# Refining a nanobody against a PilZ domain-containing protein

Target, a PilZ domain-containing protein from Alkalimarinus: MPLAAEKRKHPRIKVSFDVEVRHPLNGVAHYQTRDMSDTGMFVISKASEIVAQEGEIVRVLIETASFVEPMTVDMRVVRHTSDGKALSFI

Starting nanobody, numbered sequentially along its chain: QVQLQESGGGLVQAGGSLRLSCVASGRTIGDNSMVWFRQAPGKERKFVAAIIRGILFYAESVKGRFTISRDNAKNTVHLQMNSLKPEDTAVYYCHSYDSKYDEDYWGKGTQVTVSS

The predicted pose of the binder on its target:
Amino acid sequence: MPLAAEKRKHPRIKVSFDVEVRHPLNGVAHYQTRDMSDTGMFVISKASEIVAQEGEIVRVLIETASFVEPMTVDMRVVRHTSDGKALSFI
Amino acid sequence: QVQLQESGGGLVQAGGSLRLSCVASGRTIGDNSMVWFRQAPGKERKFVAAIIRGILFYAESVKGRFTISRDNAKNTVHLQMNSLKPEDTAVYYCHSYDSKYDEDYWGKGTQVTVSS
Repeated sequence: MPLAAEKRKHPRIKVSFDVEVRHPLNGVAHYQTRDMSDTGMFVISKASEIVAQEGEIVRVLIETASFVEPMTVDMRVVRHTSDGKALSFI
Repeated sequence: QVQLQESGGGLVQAGGSLRLSCVASGRTIGDNSMVWFRQAPGKERKFVAAIIRGILFYAESVKGRFTISRDNAKNTVHLQMNSLKPEDTAVYYCHSYDSKYDEDYWGKGTQVTVSS
């Protein structure tokens, strides 16, 4: 059943790859993505796994086999849910 | 405002190749996210390949056969499609998101038909 509460105007792609999420003070966590869009990504996590609070900026290392070198981007934590975390590109 | 136009579709036998182009007019597409989708008759639109923030993504069904690339000098994104299969038959659409203006653009699509 589709999630009726999702109001995104951008198409999302279902891709699963590993990311390392680094908070400047609280350390690092590793997640897999569930999906991503032009504006952000959703990573799978337990609700109790909180490295960064909503609104904080984290550095995300993207570890996909399609790169010669890993890529890092800064992202903002938008929302924590029971299933994971929504991150937006800055 | 940006307008997107796909080209390069056609009829090809299984095992063949096609190269799709998505040309933008208006503003330059620069670092915009660019996504190829496809839609077969009676089916939902499906992700094929994308460039998002300089990162390349592929649907599992096309990985190793399709290559997405960008030519910013020509304001164009390409999809090289090799080892084509009948199940690749669909209308292929390009999509661009311009975060500077918070605007989405869709092309009108180009038909790809792969005969067995």

All structures and binding outcomes here are computed predictions, not measurements.

## 1. Ser33Asn/Ile52Val

Problem: How does Ser33Asn/Ile52Val change predicted binding?

Solution: It erodes it. In the starting design, our first reference, Ser33 in CDR1 rests against the target's Asp38, and Ile52 in CDR2 against its Ile13, Met36, Ser37 and Phe89. The variant has no reliable placement, and either substitution could be responsible.

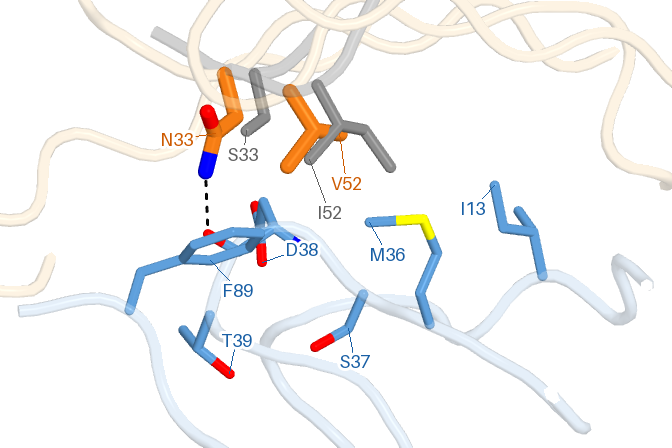
Ser33Asn/Ile52Val near target Met36, Asp38 and Phe89, with old side chains gray, new ones orange and target residues blue. Here and below, any dashes link polar atoms that lie close in one sampled model; the text follows the consensus of the predictions, so the two can differ.

## 2. Met34Val/Phe57Val

Problem: Is predicted binding lost with Met34Val/Phe57Val?

Solution: No, it's gained, and this variant becomes the reference. CDR1 position 34 makes no lasting contact either way. In CDR2, Phe57 covers target Ile13, Val15, Phe17 and Met36, while valine keeps only Val15 and Phe17. The binder's Ile55 gains target Phe89, and its Ile52 loses Ile13. A smaller side chain may let the loop settle better, though Met34Val could contribute.

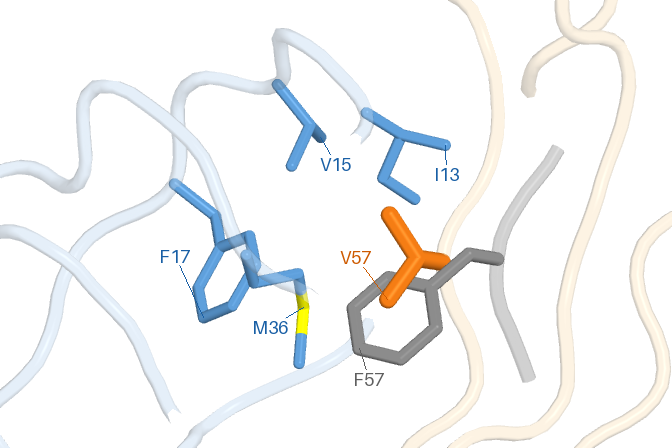
Phe57Val beside target Ile13, Val15, Phe17 and Met36.

## 3. Arg53Lys/Leu56Ile

Problem: Weaker or stronger: the binder with Arg53Lys/Leu56Ile in CDR2?

Solution: Stronger, by prediction, so both substitutions carry forward. Lys53 lies against target Phe89 as arginine did. Leu56 grazes target Thr64, Ser66 and Phe67, and isoleucine only Thr64. The binder's Tyr97 picks up target Thr39, but these small shifts do not clearly explain the gain.

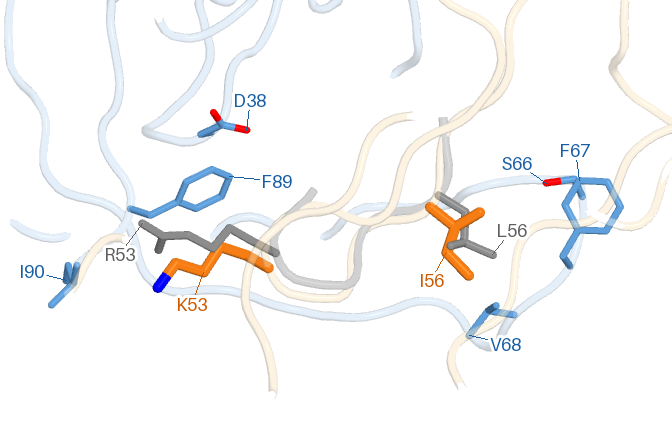
Arg53Lys/Leu56Ile with target Ser66, Phe67 and Phe89.

## 4. Ser33Phe/Tyr97Phe

Problem: What does Ser33Phe/Tyr97Phe do to predicted binding?

Solution: It erodes it severely. In the reference, Ser33 hydrogen-bonds to target Asp38, and Tyr97 in CDR3 contacts target His10, Asp38 and Thr39. The variant finds no dependable docking position. Removing two hydroxyls and adding a ring beside a carboxylate probably suits this polar patch poorly.

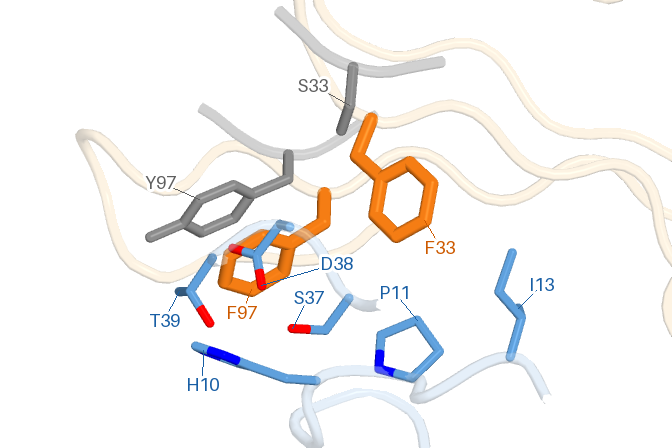
Ser33Phe/Tyr97Phe around target His10, Asp38 and Thr39.

## 5. Ile52Glu/Gly54Glu

Problem: Is predicted binding lost with Ile52Glu/Gly54Glu?

Solution: Yes, it declines sharply, and no trustworthy complex emerges. Ile52 sits against target Met36, Ser37, Asp38 and Phe89, while Gly54, also in CDR2, brushes target Met71. Two new negative charges among greasy side chains and near an aspartate are likely costly, as losing glycine's flexibility may be.

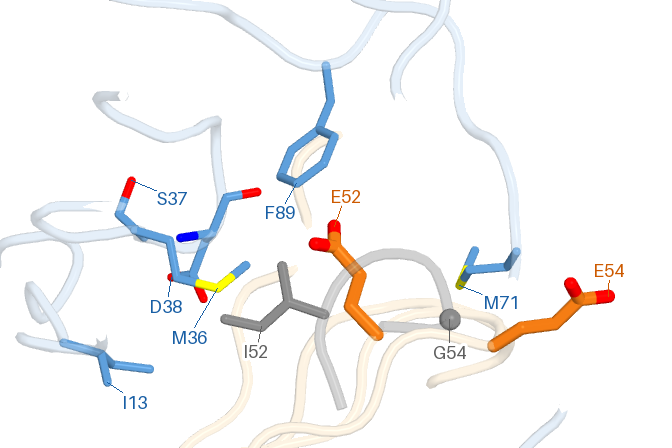
Ile52Glu/Gly54Glu laid onto the reference pose, near target Met36, Asp38, Met71 and Phe89.

## 6. Val57Met/Tyr58Val

Problem: Weaker or stronger: the binder with Val57Met/Tyr58Val?

Solution: Weaker, in the prediction. Val57 here touches target Phe17, and methionine adds Val15 and Met36, while the binder's Ile55 loses Met36. CDR2 position 58 has no stable contact before or after. The longer side chain may compete with Ile55 for room, though losing Tyr58 could also matter.

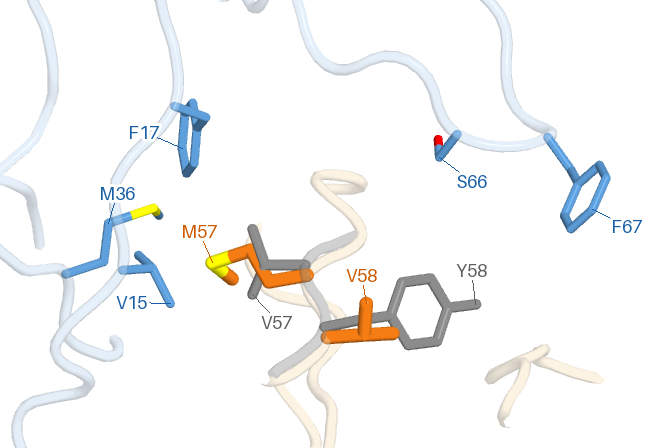
Val57Met/Tyr58Val with target Val15, Phe17 and Met36.

## 7. Gly30Ser

Problem: How does Gly30Ser change predicted binding?

Solution: It leaves it about as is, and the reference stays. Neither residue at this CDR1 position engages the target steadily. The binder's His95 and Asp102 gain polar bonds to target Lys9, while its Ser33 loses the hydrogen bond to Asp38, changes that may offset each other.

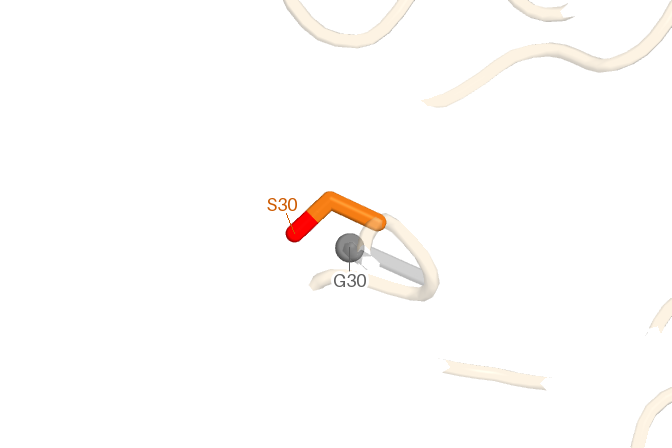
Gly30Ser, with no target residue close enough to draw.

## 8. Ile55Phe

Problem: Is predicted binding lost with Ile55Phe?

Solution: Yes, it declines. Ile55 in CDR2 nestles among target Met36, Ile62, Met71 and Phe89. Phenylalanine keeps all four and also reaches Met41 and Val73. Touching more residues need not mean fitting better: the rigid ring may be too bulky for this hydrophobic pocket.

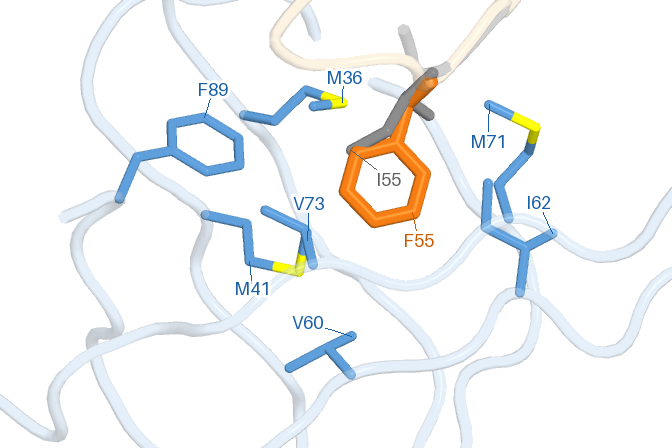
Ile55Phe among target Met36, Met41, Ile62, Met71, Val73 and Phe89.

## 9. Tyr58Trp/Tyr97Gln

Problem: Weaker or stronger: the binder with Tyr58Trp/Tyr97Gln?

Solution: Weaker, as modelled. Trp58 reaches target Ser66, where tyrosine had no steady partner. Gln97 keeps tyrosine's contacts with target His10 and Asp38 and adds a hydrogen bond to His10, but loses Thr39. That bond may not make up for the ring, although the two substitutions cannot be separated.

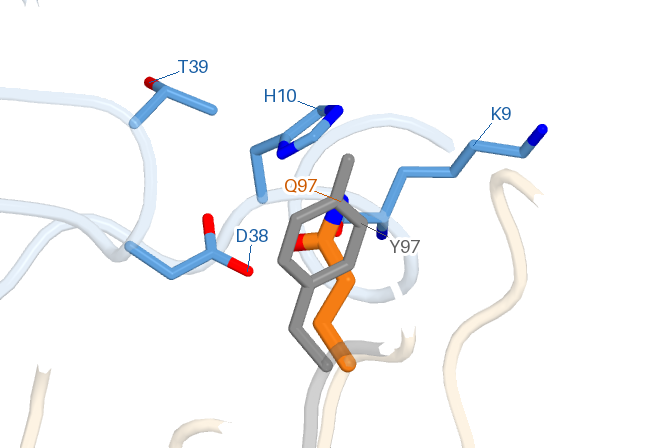
Tyr97Gln beside target His10, Asp38 and Thr39.

## 10. Ile52Val/Tyr97Trp

Problem: What happens to predicted binding with Ile52Val/Tyr97Trp?

Solution: It weakens. Val52 retains target Met36, Asp38 and Phe89 but gives up Ser37. Trp97 meets the same target residues as tyrosine: His10, Asp38 and Thr39. Valine may underfill its site, or tryptophan may fit less neatly than tyrosine.

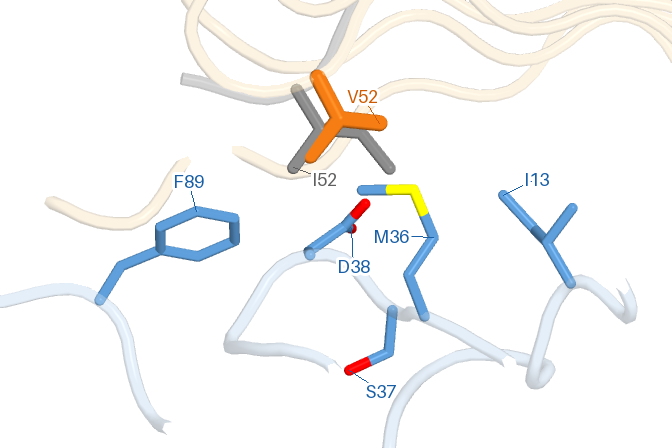
Ile52Val near target Met36, Ser37, Asp38 and Phe89.

## 11. Ile55Val

Problem: Is predicted binding lost with Ile55Val?

Solution: Yes, it declines. One carbon shorter, valine keeps target Met36 and Ile62 but no longer reaches Met71 or Phe89. Since phenylalanine also fares worse here, the pocket appears to select for size and shape as well as hydrophobicity.

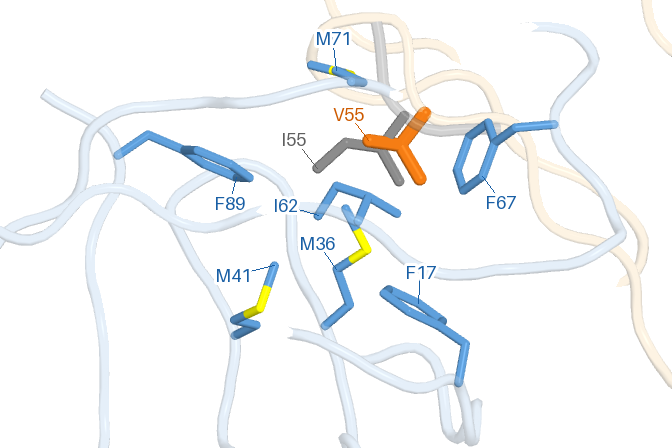
Ile55Val among target Met36, Ile62, Met71 and Phe89.

## 12. Tyr58Leu/Tyr97Asp

Problem: Weaker or stronger: the binder with Tyr58Leu/Tyr97Asp?

Solution: Weaker, by prediction. Position 58 remains without a lasting contact. Asp97 hydrogen-bonds to target His10, but loses Thr39 and puts a negative charge beside target Asp38. Repulsion and the missing ring plausibly outweigh the new bond, though Leu58 may share the cost.

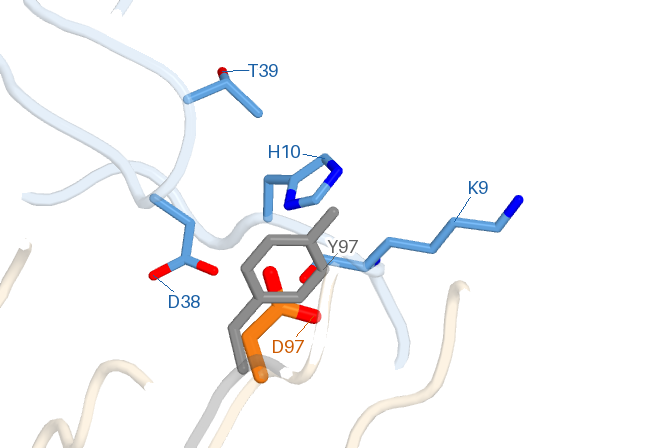
Tyr97Asp beside target His10, Asp38 and Thr39.

## 13. Val57Gln

Problem: How does Val57Gln change predicted binding?

Solution: It erodes it greatly. Glutamine touches target Val15 as well as valine's partner Phe17, and the binder's framework Phe37 gains target Ile13. Contact therefore persists, and the likely trouble is chemical: an amide pressed onto nonpolar side chains sheds water without gaining hydrogen bonds.

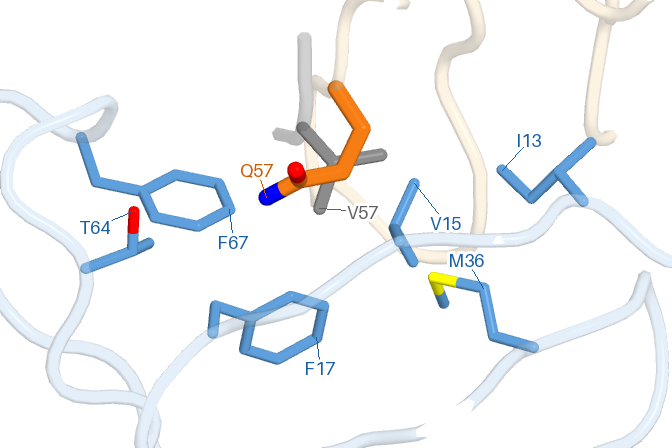
Val57Gln against target Val15 and Phe17.

## 14. Ile52Met/Lys53Arg

Problem: Is predicted binding lost with Ile52Met/Lys53Arg?

Solution: Yes, it declines. Met52 keeps target Met36 and Ser37 but trades Asp38 and Phe89 for Ile13. Arg53 stays against Phe89 and adds a hydrogen bond to the backbone of Asp38, while the binder's Tyr97 loses target Thr39. Flexible methionine may fit less snugly, but restoring arginine could also be responsible.

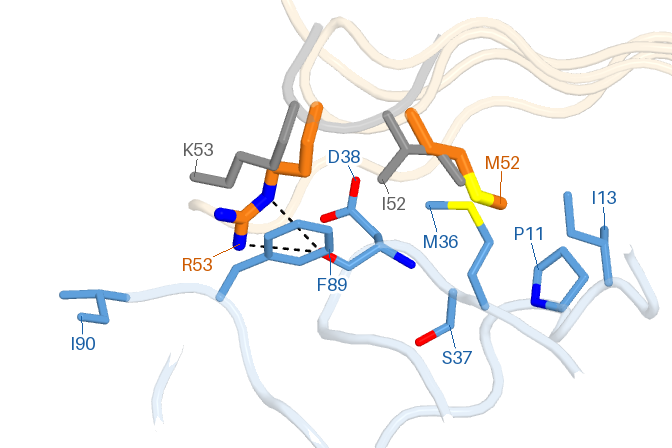
Ile52Met/Lys53Arg with target Ile13, Met36, Asp38 and Phe89.

## 15. Asp104Ile

Problem: Weaker or stronger: the binder with Asp104Ile?

Solution: Much stronger, in the prediction, and this variant becomes the reference. Asp104 in CDR3 holds a negative charge close to target Asp38. Isoleucine removes it and lies against target Lys9 and His10. The binder's His95 now contacts and hydrogen-bonds to Asp38, and its Asp102 forms a salt bridge with Lys9. Relieving the repulsion while adding nonpolar contact probably lets CDR3 sit more closely.

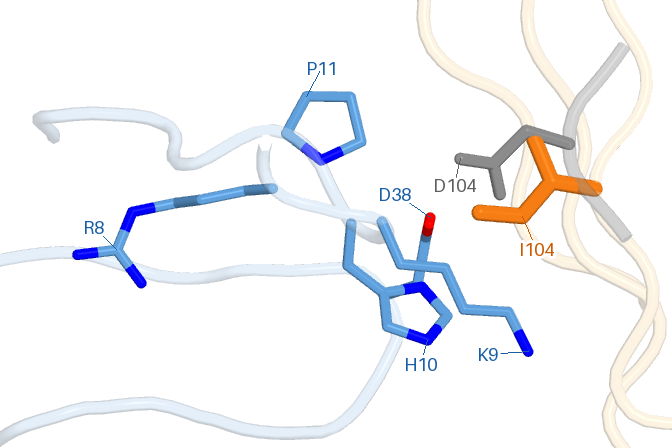
Asp104Ile near target Lys9, His10 and Asp38.

## 16. Ile52Leu/Tyr58Pro

Problem: What does Ile52Leu/Tyr58Pro do to predicted binding?

Solution: It erodes it sharply. Leu52 keeps target Met36 and Phe89 but swaps Asp38 for Ser37, and the binder's His95 no longer packs against Asp38. Pro58 loses tyrosine's faint touch on target Val15. These shifts seem small for such a drop. Proline, which lacks a backbone NH, may distort the strand leaving CDR2, though its effect is not isolated.

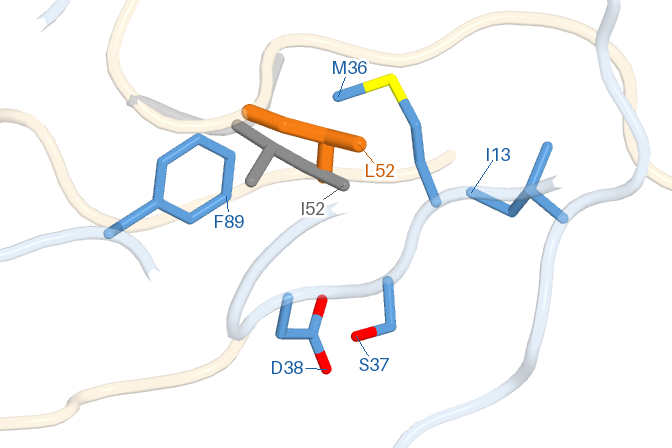
Ile52Leu near target Met36, Ser37, Asp38 and Phe89.

## 17. Ser33Leu

Problem: Is predicted binding lost with Ser33Leu?

Solution: Yes, it declines steeply, leaving no credible pose. Leucine cannot make serine's hydrogen bond to target Asp38, and this time no second substitution clouds the result. Because the Gly30Ser variant loses that bond without an overall cost, crowding by the larger side chain probably matters too.

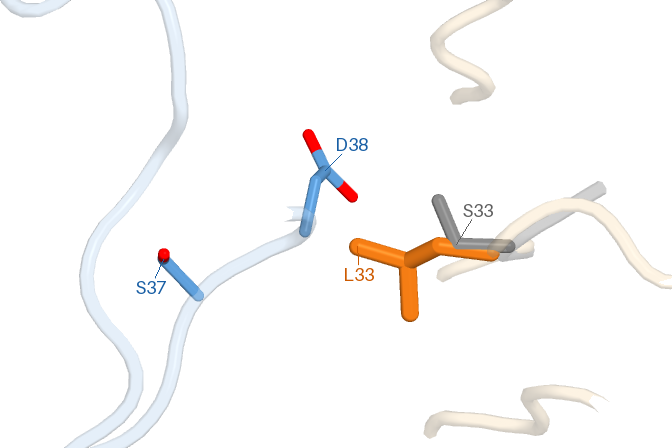
Ser33Leu laid onto the reference pose, beside target Ser37 and Asp38.

## 18. Ser33Tyr/Lys53Asn

Problem: Weaker or stronger: the binder with Ser33Tyr/Lys53Asn?

Solution: Much weaker, as modelled. Tyr33 replaces the hydrogen bond to target Asp38 with packing against Pro11, Ser37 and Asp38, while Asn53 keeps target Phe89. The pose shifts: the binder's Tyr97 and Ile104 take over target Pro11 from Phe37 and His95, and its Ile52 trades Phe89 for Ile13. The ring may push the binder out of position, though Asn53 could contribute.

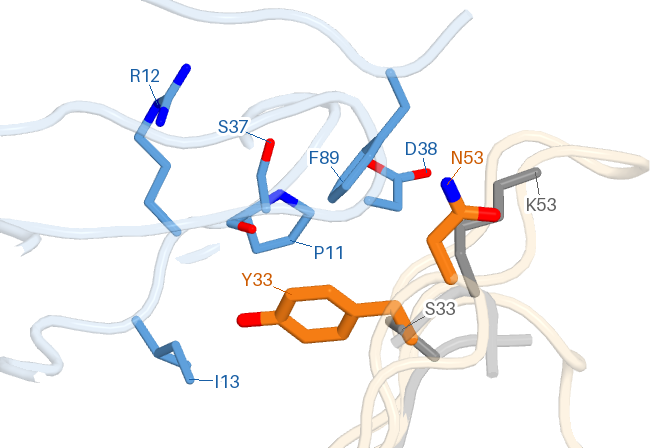
Ser33Tyr/Lys53Asn near target Pro11, Ser37, Asp38 and Phe89, with the old binder laid onto the new pose.

## What this target wants from a binder

The best design carries Met34Val/Arg53Lys/Leu56Ile/Phe57Val/Asp104Ile. It is predicted to bind far better than the start, with a confidently modelled interface.

Final sequence: QVQLQESGGGLVQAGGSLRLSCVASGRTIGDNSVVWFRQAPGKERKFVAAIIKGIIVYAESVKGRFTISRDNAKNTVHLQMNSLKPEDTAVYYCHSYDSKYDEIYWGKGTQVTVSS

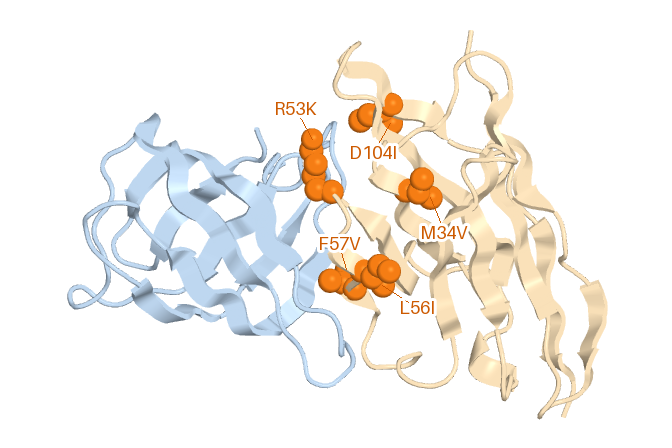
The final complex, with the target pale blue, the binder pale orange and side chains that differ from the start as orange spheres.

On the target's hydrophobic face, the predictions favor branched aliphatic side chains in CDR2. Ile55 fills the pocket of target Met36, Ile62, Met71, Val73 and Phe89, and Val57 covers target Val15 and Phe17. Ile52 and Lys53 meet target Phe89, though both are tested only in paired substitutions. The framework adds Phe47 against target Ile13 and Val15, and Phe37 and Trp106 against target Pro11.

Around target Asp38, they favor a small Ser33 and a hydrogen-bonding His95, with Tyr97 spanning target His10, Asp38 and Thr39, although position 97 is never changed alone. A nonpolar Ile104 suits target Lys9 and His10, and an acidic Asp102 pairs with Lys9.

The predictions argue against negative charge near target Asp38, bulk at binder position 33, a ring or a shorter side chain at 55, and a polar amide at 57. Across these variants, matching size and charge appears to count for more than adding contacts.